# Changes to a minibinder against an Lrp/AsnC family regulator

The target was an Lrp/AsnC family transcriptional regulator from a Chloroflexota bacterium.

Target sequence: MTVSLDELDLTIIEALQEDGRTPFDKIASQTGASARTISARVSRLIEEGVIDIIAVVNPERVGYPVLAAVFIETEMAKTKAVAETLAKMPEIAFVSLTSGDPEIYASVRAQSNHALATLMTEKLPCIEGIRRSRMLLVLDVVKAASKWSIPKEPPHV

Starting binder: GEADFQNLKGFLKMLLDSFDRYITPAQRERIIERGGELIRRFLRRVSVEALADVLYNHASRRAREAYEAGRPLSDDEVDAMVDELGREFAALLQ

Structure prediction before any mutation:
């Protein structure tokens, strides 16, 4: 269900994406709205699921430096069950279902290279329905998903 | 032990998936064979954790180099890669 956003909503979202702790008084002064109006808008954006205000953890700084991309081929009838099993594993930072081959794309965060080896060679093979797992080394994270922002329409159309 | 050997050999195989565009199937099998011999030899003297670290870091470095070069590896380059892995394993004994 698409939510209708006006210019004030977009300004609030932009400010909070830059710093989730931006004071509402600061946004109010920048926009000419009252702080009470800003607070109500933020509450509605959260309630409607347009935004979440959360901490973004840097895994490397908290002892999870190992990142790998994992691609999983499944038996056709078991793809969803495999994905649900993966989603419960603490090493799995992201799981999506894809059409085609492979059927599952996941990202992994591990505390050590040995922990990654154990996940890939011992834990994953125990999941019923996995036909093959491939692990690709991530050379660089060029843009994190948390950095997506709402595309702006040009000032004139 | 044998469990640790199989863990590290499997890890080596998984790491080589990052090289699919740069090595032939024959080169892949040669790396697995020679890498497996190295793993079995050094596992008697070095922890599984230390060998896993060397395997990952070596593969990551070589994958980045292959990506930057943008071309397949020659047989000589593959042999040199495995020779260097052996030297990095040996350095753990110091």
């Amino acid at each position: 269900m698409t939510v209708s956003l006006d210019e004030l909503d977009l300004t609030i979202i932009e400010a909070l994406q830059e710093d989730g702790r931006t004071p509402f008084d600061k946004i109010a002064s920048q926009t000419g709205a009252s702080a009470r109006t800003i607070s109500a808008r933020v509450s509605r954006l959260i309630e409607e699921g347009v935004i979440d205000i959360i901490a973004v953890v840097n895994p490397e700084r908290v002892g999870y430096p190992v990142l790998a991309a994992v691609f999983i081929e499944t038996e056709m009838a078991k793809t969803k069950a495999v994905a649900e099993t993966l989603a419960k594993m603490p090493e799995i930072a992201f799981v999506s279902l894809t059409s085609g081959d492979p059927e599952i794309y996941a990202s992994v965060r591990a505390q050590s290279n040995h922990a990654l080896a154990t996940l890939m060679t011992e834990k994953l093979p125990c999941i019923e329905g996995i036909r093959r797992s491939r692990m690709l080394l991530v050379l660089d994270v060029v843009k994190a998903a948390s950095k997506w922002s709402i595309p702006k329409e040009p000032p004139h159309v | 032990g044998e469990a640790d050997f199989q863990n590290l050999k499997g890890f080596l195989k998984m790491l080589l998936d990052s090289f699919d565009r740069y090595i032939t199937p024959a080169q892949r099998e040669r790396i697995i064979e020679r890498g497996g011999e190295l793993i079995r030899r050094f596992l008697r003297r070095v922890s599984v954790e230390a060998l896993a670290d060397v395997l990952y870091n070596h593969a990551s470095r070589r994958a980045r180099e292959a990506y930057e070069a943008g071309r397949p590896l020659s047989d000589d380059e593959v042999d040199a890669m495995v020779d260097e892995l052996g030297r990095e394993f040996a350095a753990l004994l110091q």

All structures and binding effects here are computed predictions, not experimental findings.

## Binder helix 1, its adjoining loop and helix 3

Trial 1. Applied to the starting binder, the first template, S18K/R64L was predicted to be highly detrimental to binding. S18 in helix 1 had hydrogen-bonded to the backbone of target L137, and R64 in helix 3 to that of target L139, each also touching that residue. The variant had no reliable pose. Leucine's side chain cannot donate a hydrogen bond and lysine is much longer than serine, so either change could have been responsible.

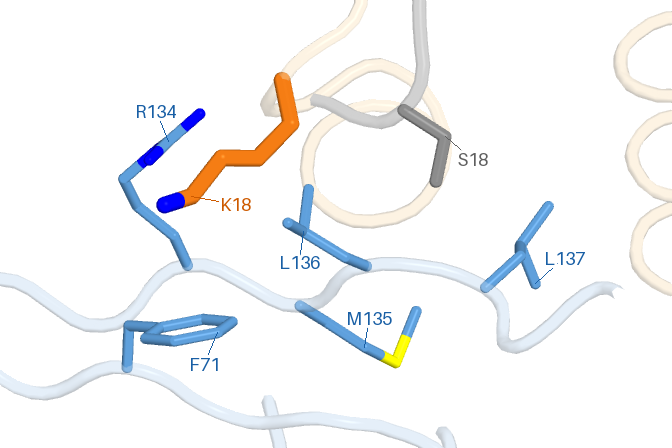
S18K laid onto the earlier pose near target R134 to L137, with the old side chain gray, the new one orange and target residues blue. These views use one predicted model apiece and draw its polar contacts as dashes; the text counts only contacts that most of the models share.

Trial 2. L15I/D20F left the binder sticking about as tightly as before in the model, and was not kept. L15 had touched target M135 and L137, whereas I15 reached only L137. In the binder's loop, F20 gave up the salt bridge to target R134 and found no lasting partner. New contacts elsewhere, including binder F11 with target N113, may have offset the losses.

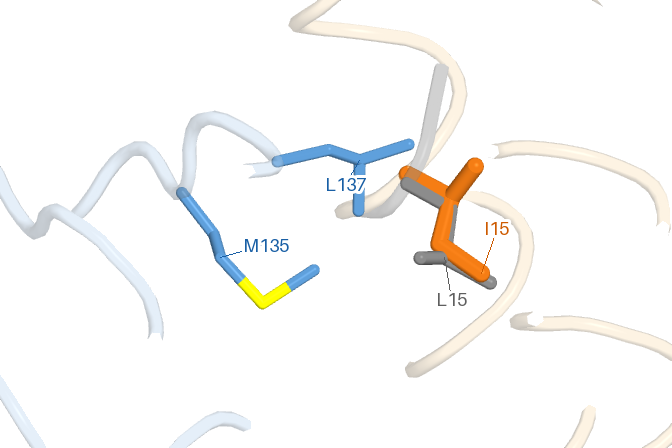
L15I beside target M135 and L137.

Trial 3. With G10N/D53V, the binder ranked far below the template in predicted binding. G10 had only grazed target T121, while D53 had hydrogen-bonded to target N113. No dependable pose emerged. Valine cannot make that bond, though the added bulk at position 10 may also have mattered.

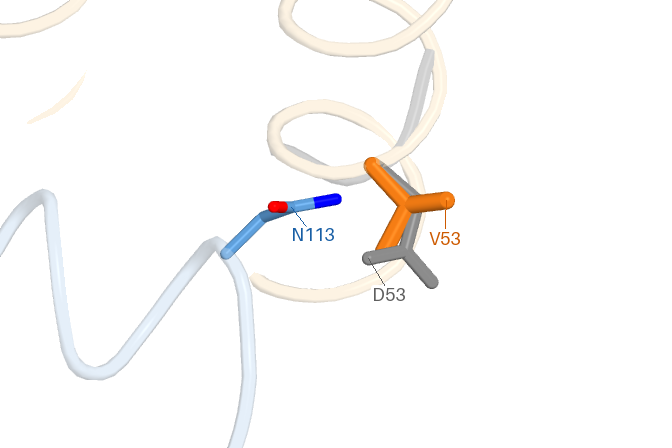
D53V laid onto the earlier pose beside target N113.

Trial 4. F11L/E49D was predicted to harm binding severely. F11 had rested against target L116, A117 and M135, and E49 against target H114. The variant could not be placed with confidence. Both side chains became smaller and may have fallen short of their partners, but their effects were not separated.

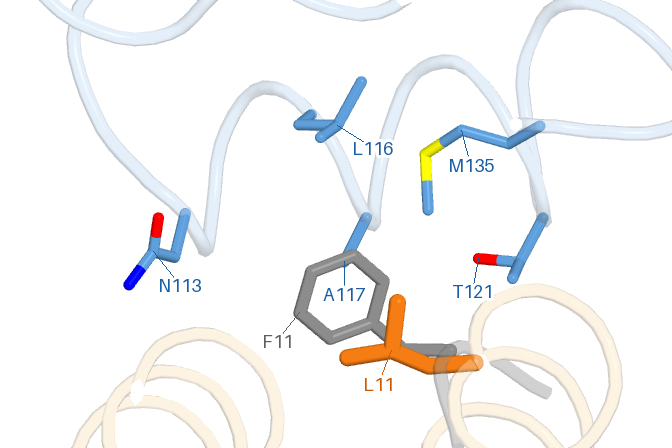
F11L among target N113, L116, A117, T121 and M135.

## Along the target's L137 and around its H114

Trial 5. S60K made the binder stick more tightly in the model, and the variant became the template. S60 in helix 3 had scarcely reached target L137, whereas K60 lay against target L139. Lysine's long hydrocarbon stem probably covered that leucine while leaving its charged tip in water.

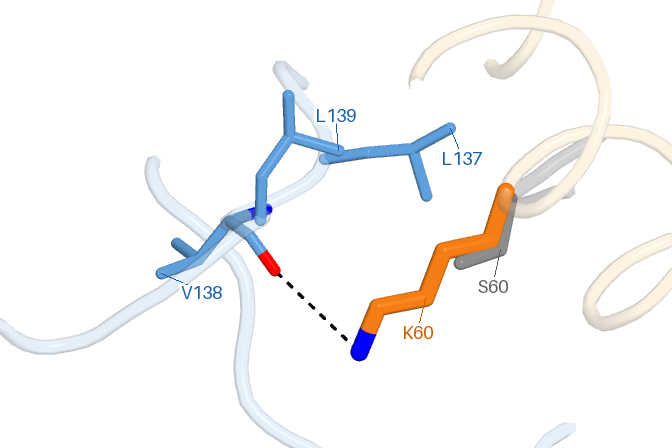
S60K beside target L137, V138 and L139.

Trial 6. With V48E/A59K, predicted binding ranked below the template's. E48 kept valine's contact with target H114 and added a hydrogen bond, but it brought a negative charge near target E122. K59, like the alanine before it, only brushed target L137. Repulsion may have outweighed the new hydrogen bonds, which included one from binder N57 to target N113.

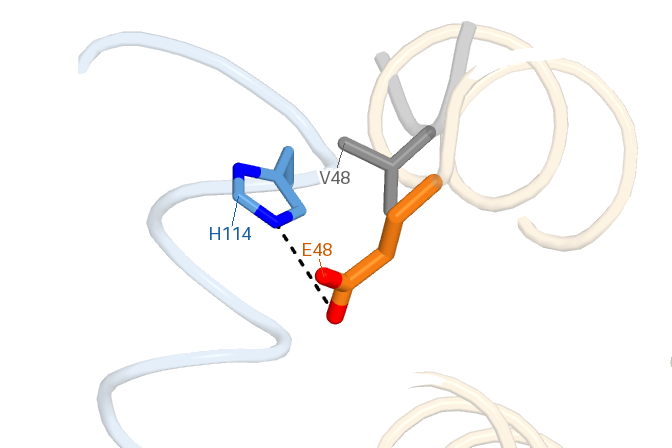
V48E beside target H114.

Trial 7. N7L/Y56V was predicted to benefit binding, and both changes entered the template. N7 had hydrogen-bonded to target T118 and E122, while L7 settled against H114, A117 and T118 on the same target helix. V56 kept tyrosine's contacts with target N113 and L137, but lost V66, L116 and a hydrogen bond to the target's L67 backbone.

Elsewhere, binder K60 gained target L137, binder A63 gained L139, and binder R64 formed a salt bridge with D140, while binder S18 let go of L137. Nonpolar packing at position 7, or a closer seating of helix 3 around the smaller valine, could explain the gain. Neither change was tested alone.

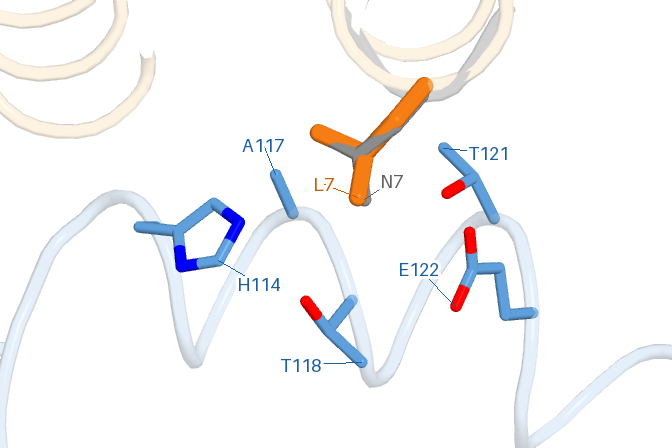
N7L beside target H114, A117, T118, T121 and E122.

## Binder helix 1 against the target strand

Trial 8. M14D made the binder stick less tightly in the model. M14 had nestled against target M120, S133 and M135, whereas D14 made only glancing contact with M120, T121 and M135. Aspartate was probably too short to fill the space, and its charge poorly suited to lying between methionines.

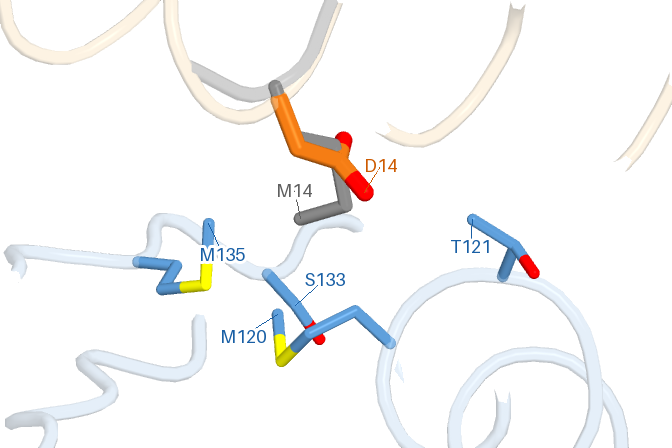
M14D among target M120, T121, S133 and M135.

Trial 9. With S18N, the binder ranked alongside the template in predicted binding, and serine stayed. S18 by then only skimmed target R134 and L136. N18 hydrogen-bonded to the target's M135 backbone and leaned on L136. A bond replacing one to water often gains little, which may have been the case here.

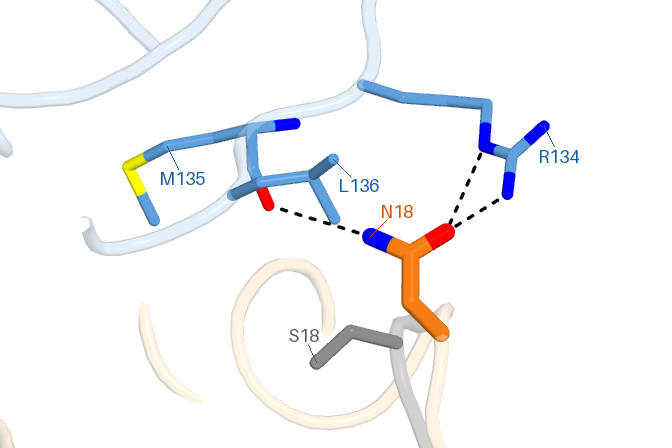
S18N beside target R134, M135 and L136.

## Binder helix 3 from target N113 to L139

Trial 10. Applied to this template, V56I was predicted to be very damaging to binding. I56 touched target N113 and L137 just as valine had, but binder K60 lost L137. The extra carbon may have shifted helix 3, yet the much larger tyrosine had once fitted here, so bulk alone did not explain the size of the drop.

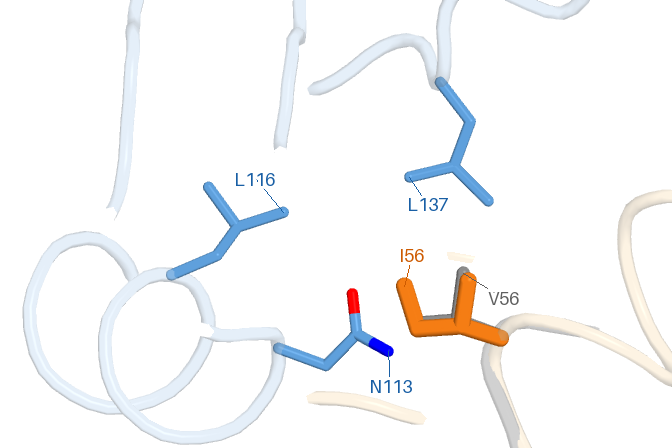
V56I beside target N113, L116 and L137.

Trial 11. A52N/R64H greatly loosened the binder's modelled grip. N52 kept alanine's contacts with target N113 and H114. H64 still touched target L139 but lost the hydrogen bond to its backbone and the salt bridge to D140. Histidine lacks arginine's reach and reliable charge, a plausible cause, although crowding at position 52 could not be excluded.

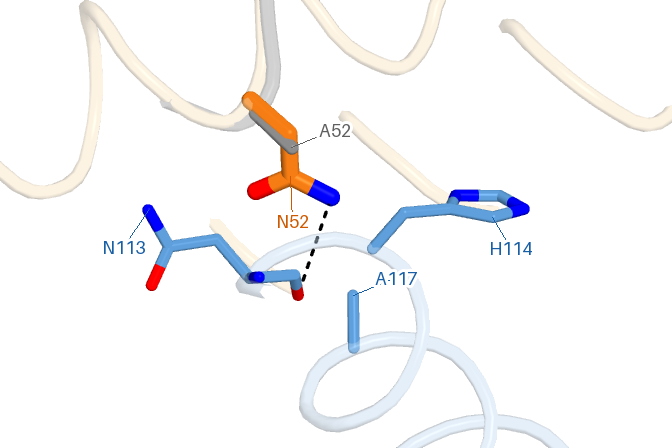
A52N beside target N113, H114 and A117.

Trial 12. With E49K/K60R, the binder fell far below the template in predicted binding. K49 still touched target H114, with its charge reversed. R60 only grazed target L137 to L139, where lysine had sat against both leucines, and binder A63 and Y67 also lost L139. Arginine's broad head may have disturbed this cluster, but the charge reversal could have contributed.

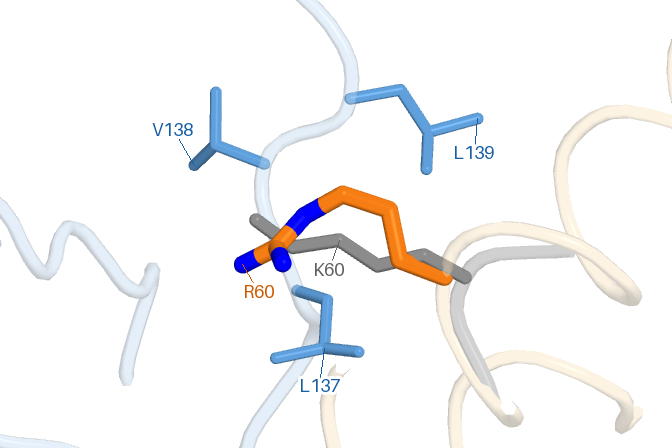
K60R beside target L137, V138 and L139.

## The target's methionines, H114 and L139

Trial 13. M14H/Y67K was predicted to favor binding, and the pair joined the template. H14 kept methionine's contacts with target M120, S133 and M135, and K67 kept tyrosine's with target L139. Binder D20 regained its salt bridge to target R134. Unlike aspartate, histidine offers a usually neutral ring that can lie against methionine. The nearly unchanged contacts did not reveal which change helped.

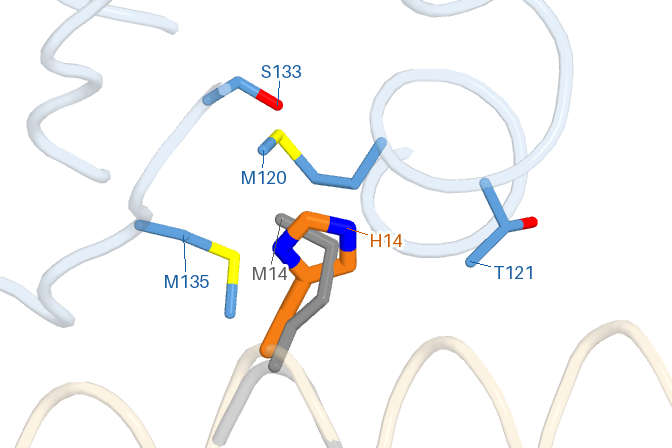
M14H among target M120, T121, S133 and M135.

Trial 14. E49L weakened the binder's predicted hold on the target. L49 touched target H114 as glutamate had. However, binder L7 traded target T118 for E122, and binder D17 lost a backbone hydrogen bond to target R134. Glutamate's combination of length and charge may suit the histidine, which would also fit the earlier variants carrying aspartate or lysine here.

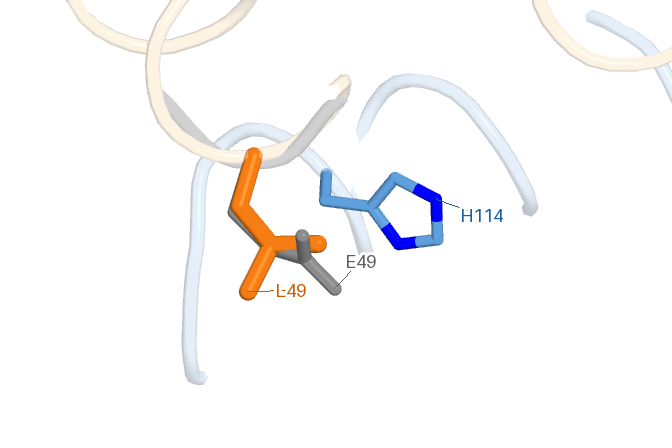
E49L beside target H114.

Trial 15. With A63L, predicted binding ranked level with the template's, so alanine stayed. A63 had sat against target L139, whereas L63 only skirted L137 and L139. Binder R64 lost its packing against L139, while binder S18 recovered its hydrogen bond to the target's L137 backbone. The larger side chain seemed to rearrange contacts without improving the fit.

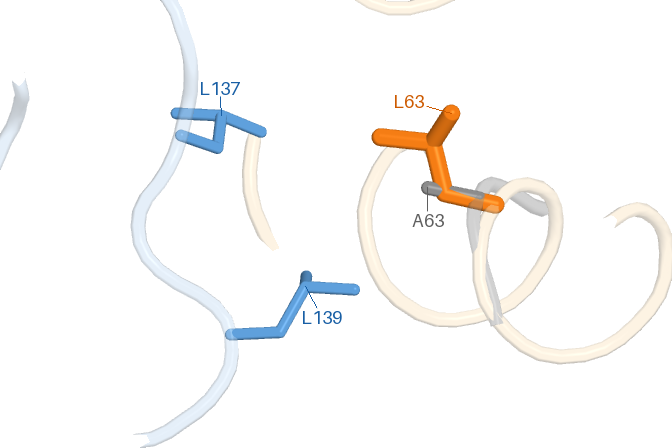
A63L beside target L137 and L139.

## The whole interface

The best design came from trial 13 and carried N7L/M14H/Y56V/S60K/Y67K. It ranked far above the starting binder in predicted binding, with a confidently modelled interface.

Final binder: GEADFQLLKGFLKHLLDSFDRYITPAQRERIIERGGELIRRFLRRVSVEALADVLVNHAKRRAREAKEAGRPLSDDEVDAMVDELGREFAALLQ

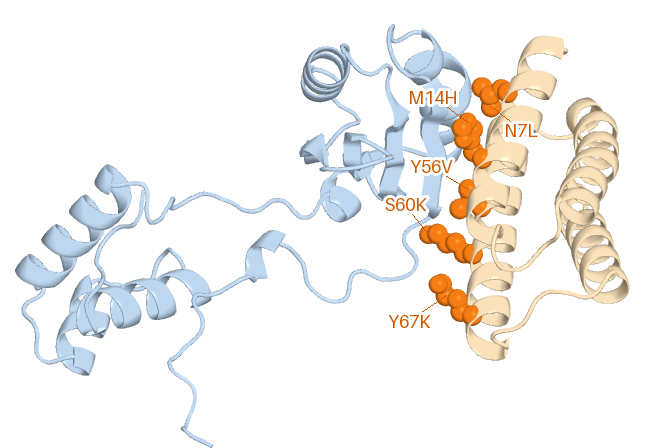
The final complex, with the target pale blue, the binder pale orange and side chains differing from the start as orange spheres.

On binder helix 1, the predictions favored covering the target's helix and strand with largely uncharged side chains: L7 against H114, A117 and T118, F11 against L116, A117 and M135, H14 or methionine against M120 and M135, and L15 against M135 and L137. Binder D20 paired with target R134, though it appeared dispensable.

On binder helix 3, they favored compact V48, A52 and V56 and acidic E49 and D53 around target N113 and H114. Farther along, binder K60, A63, R64 and K67 covered target L139, with the arginine also bonding to its backbone.

The clearest things to avoid, each predicted to weaken binding on its own, were aspartate at binder position 14, leucine at 49 and isoleucine at 56. Paired changes argued less directly against shrinking F11, replacing D53 or R64, using arginine at 60, or placing an acid at 48 near target E122.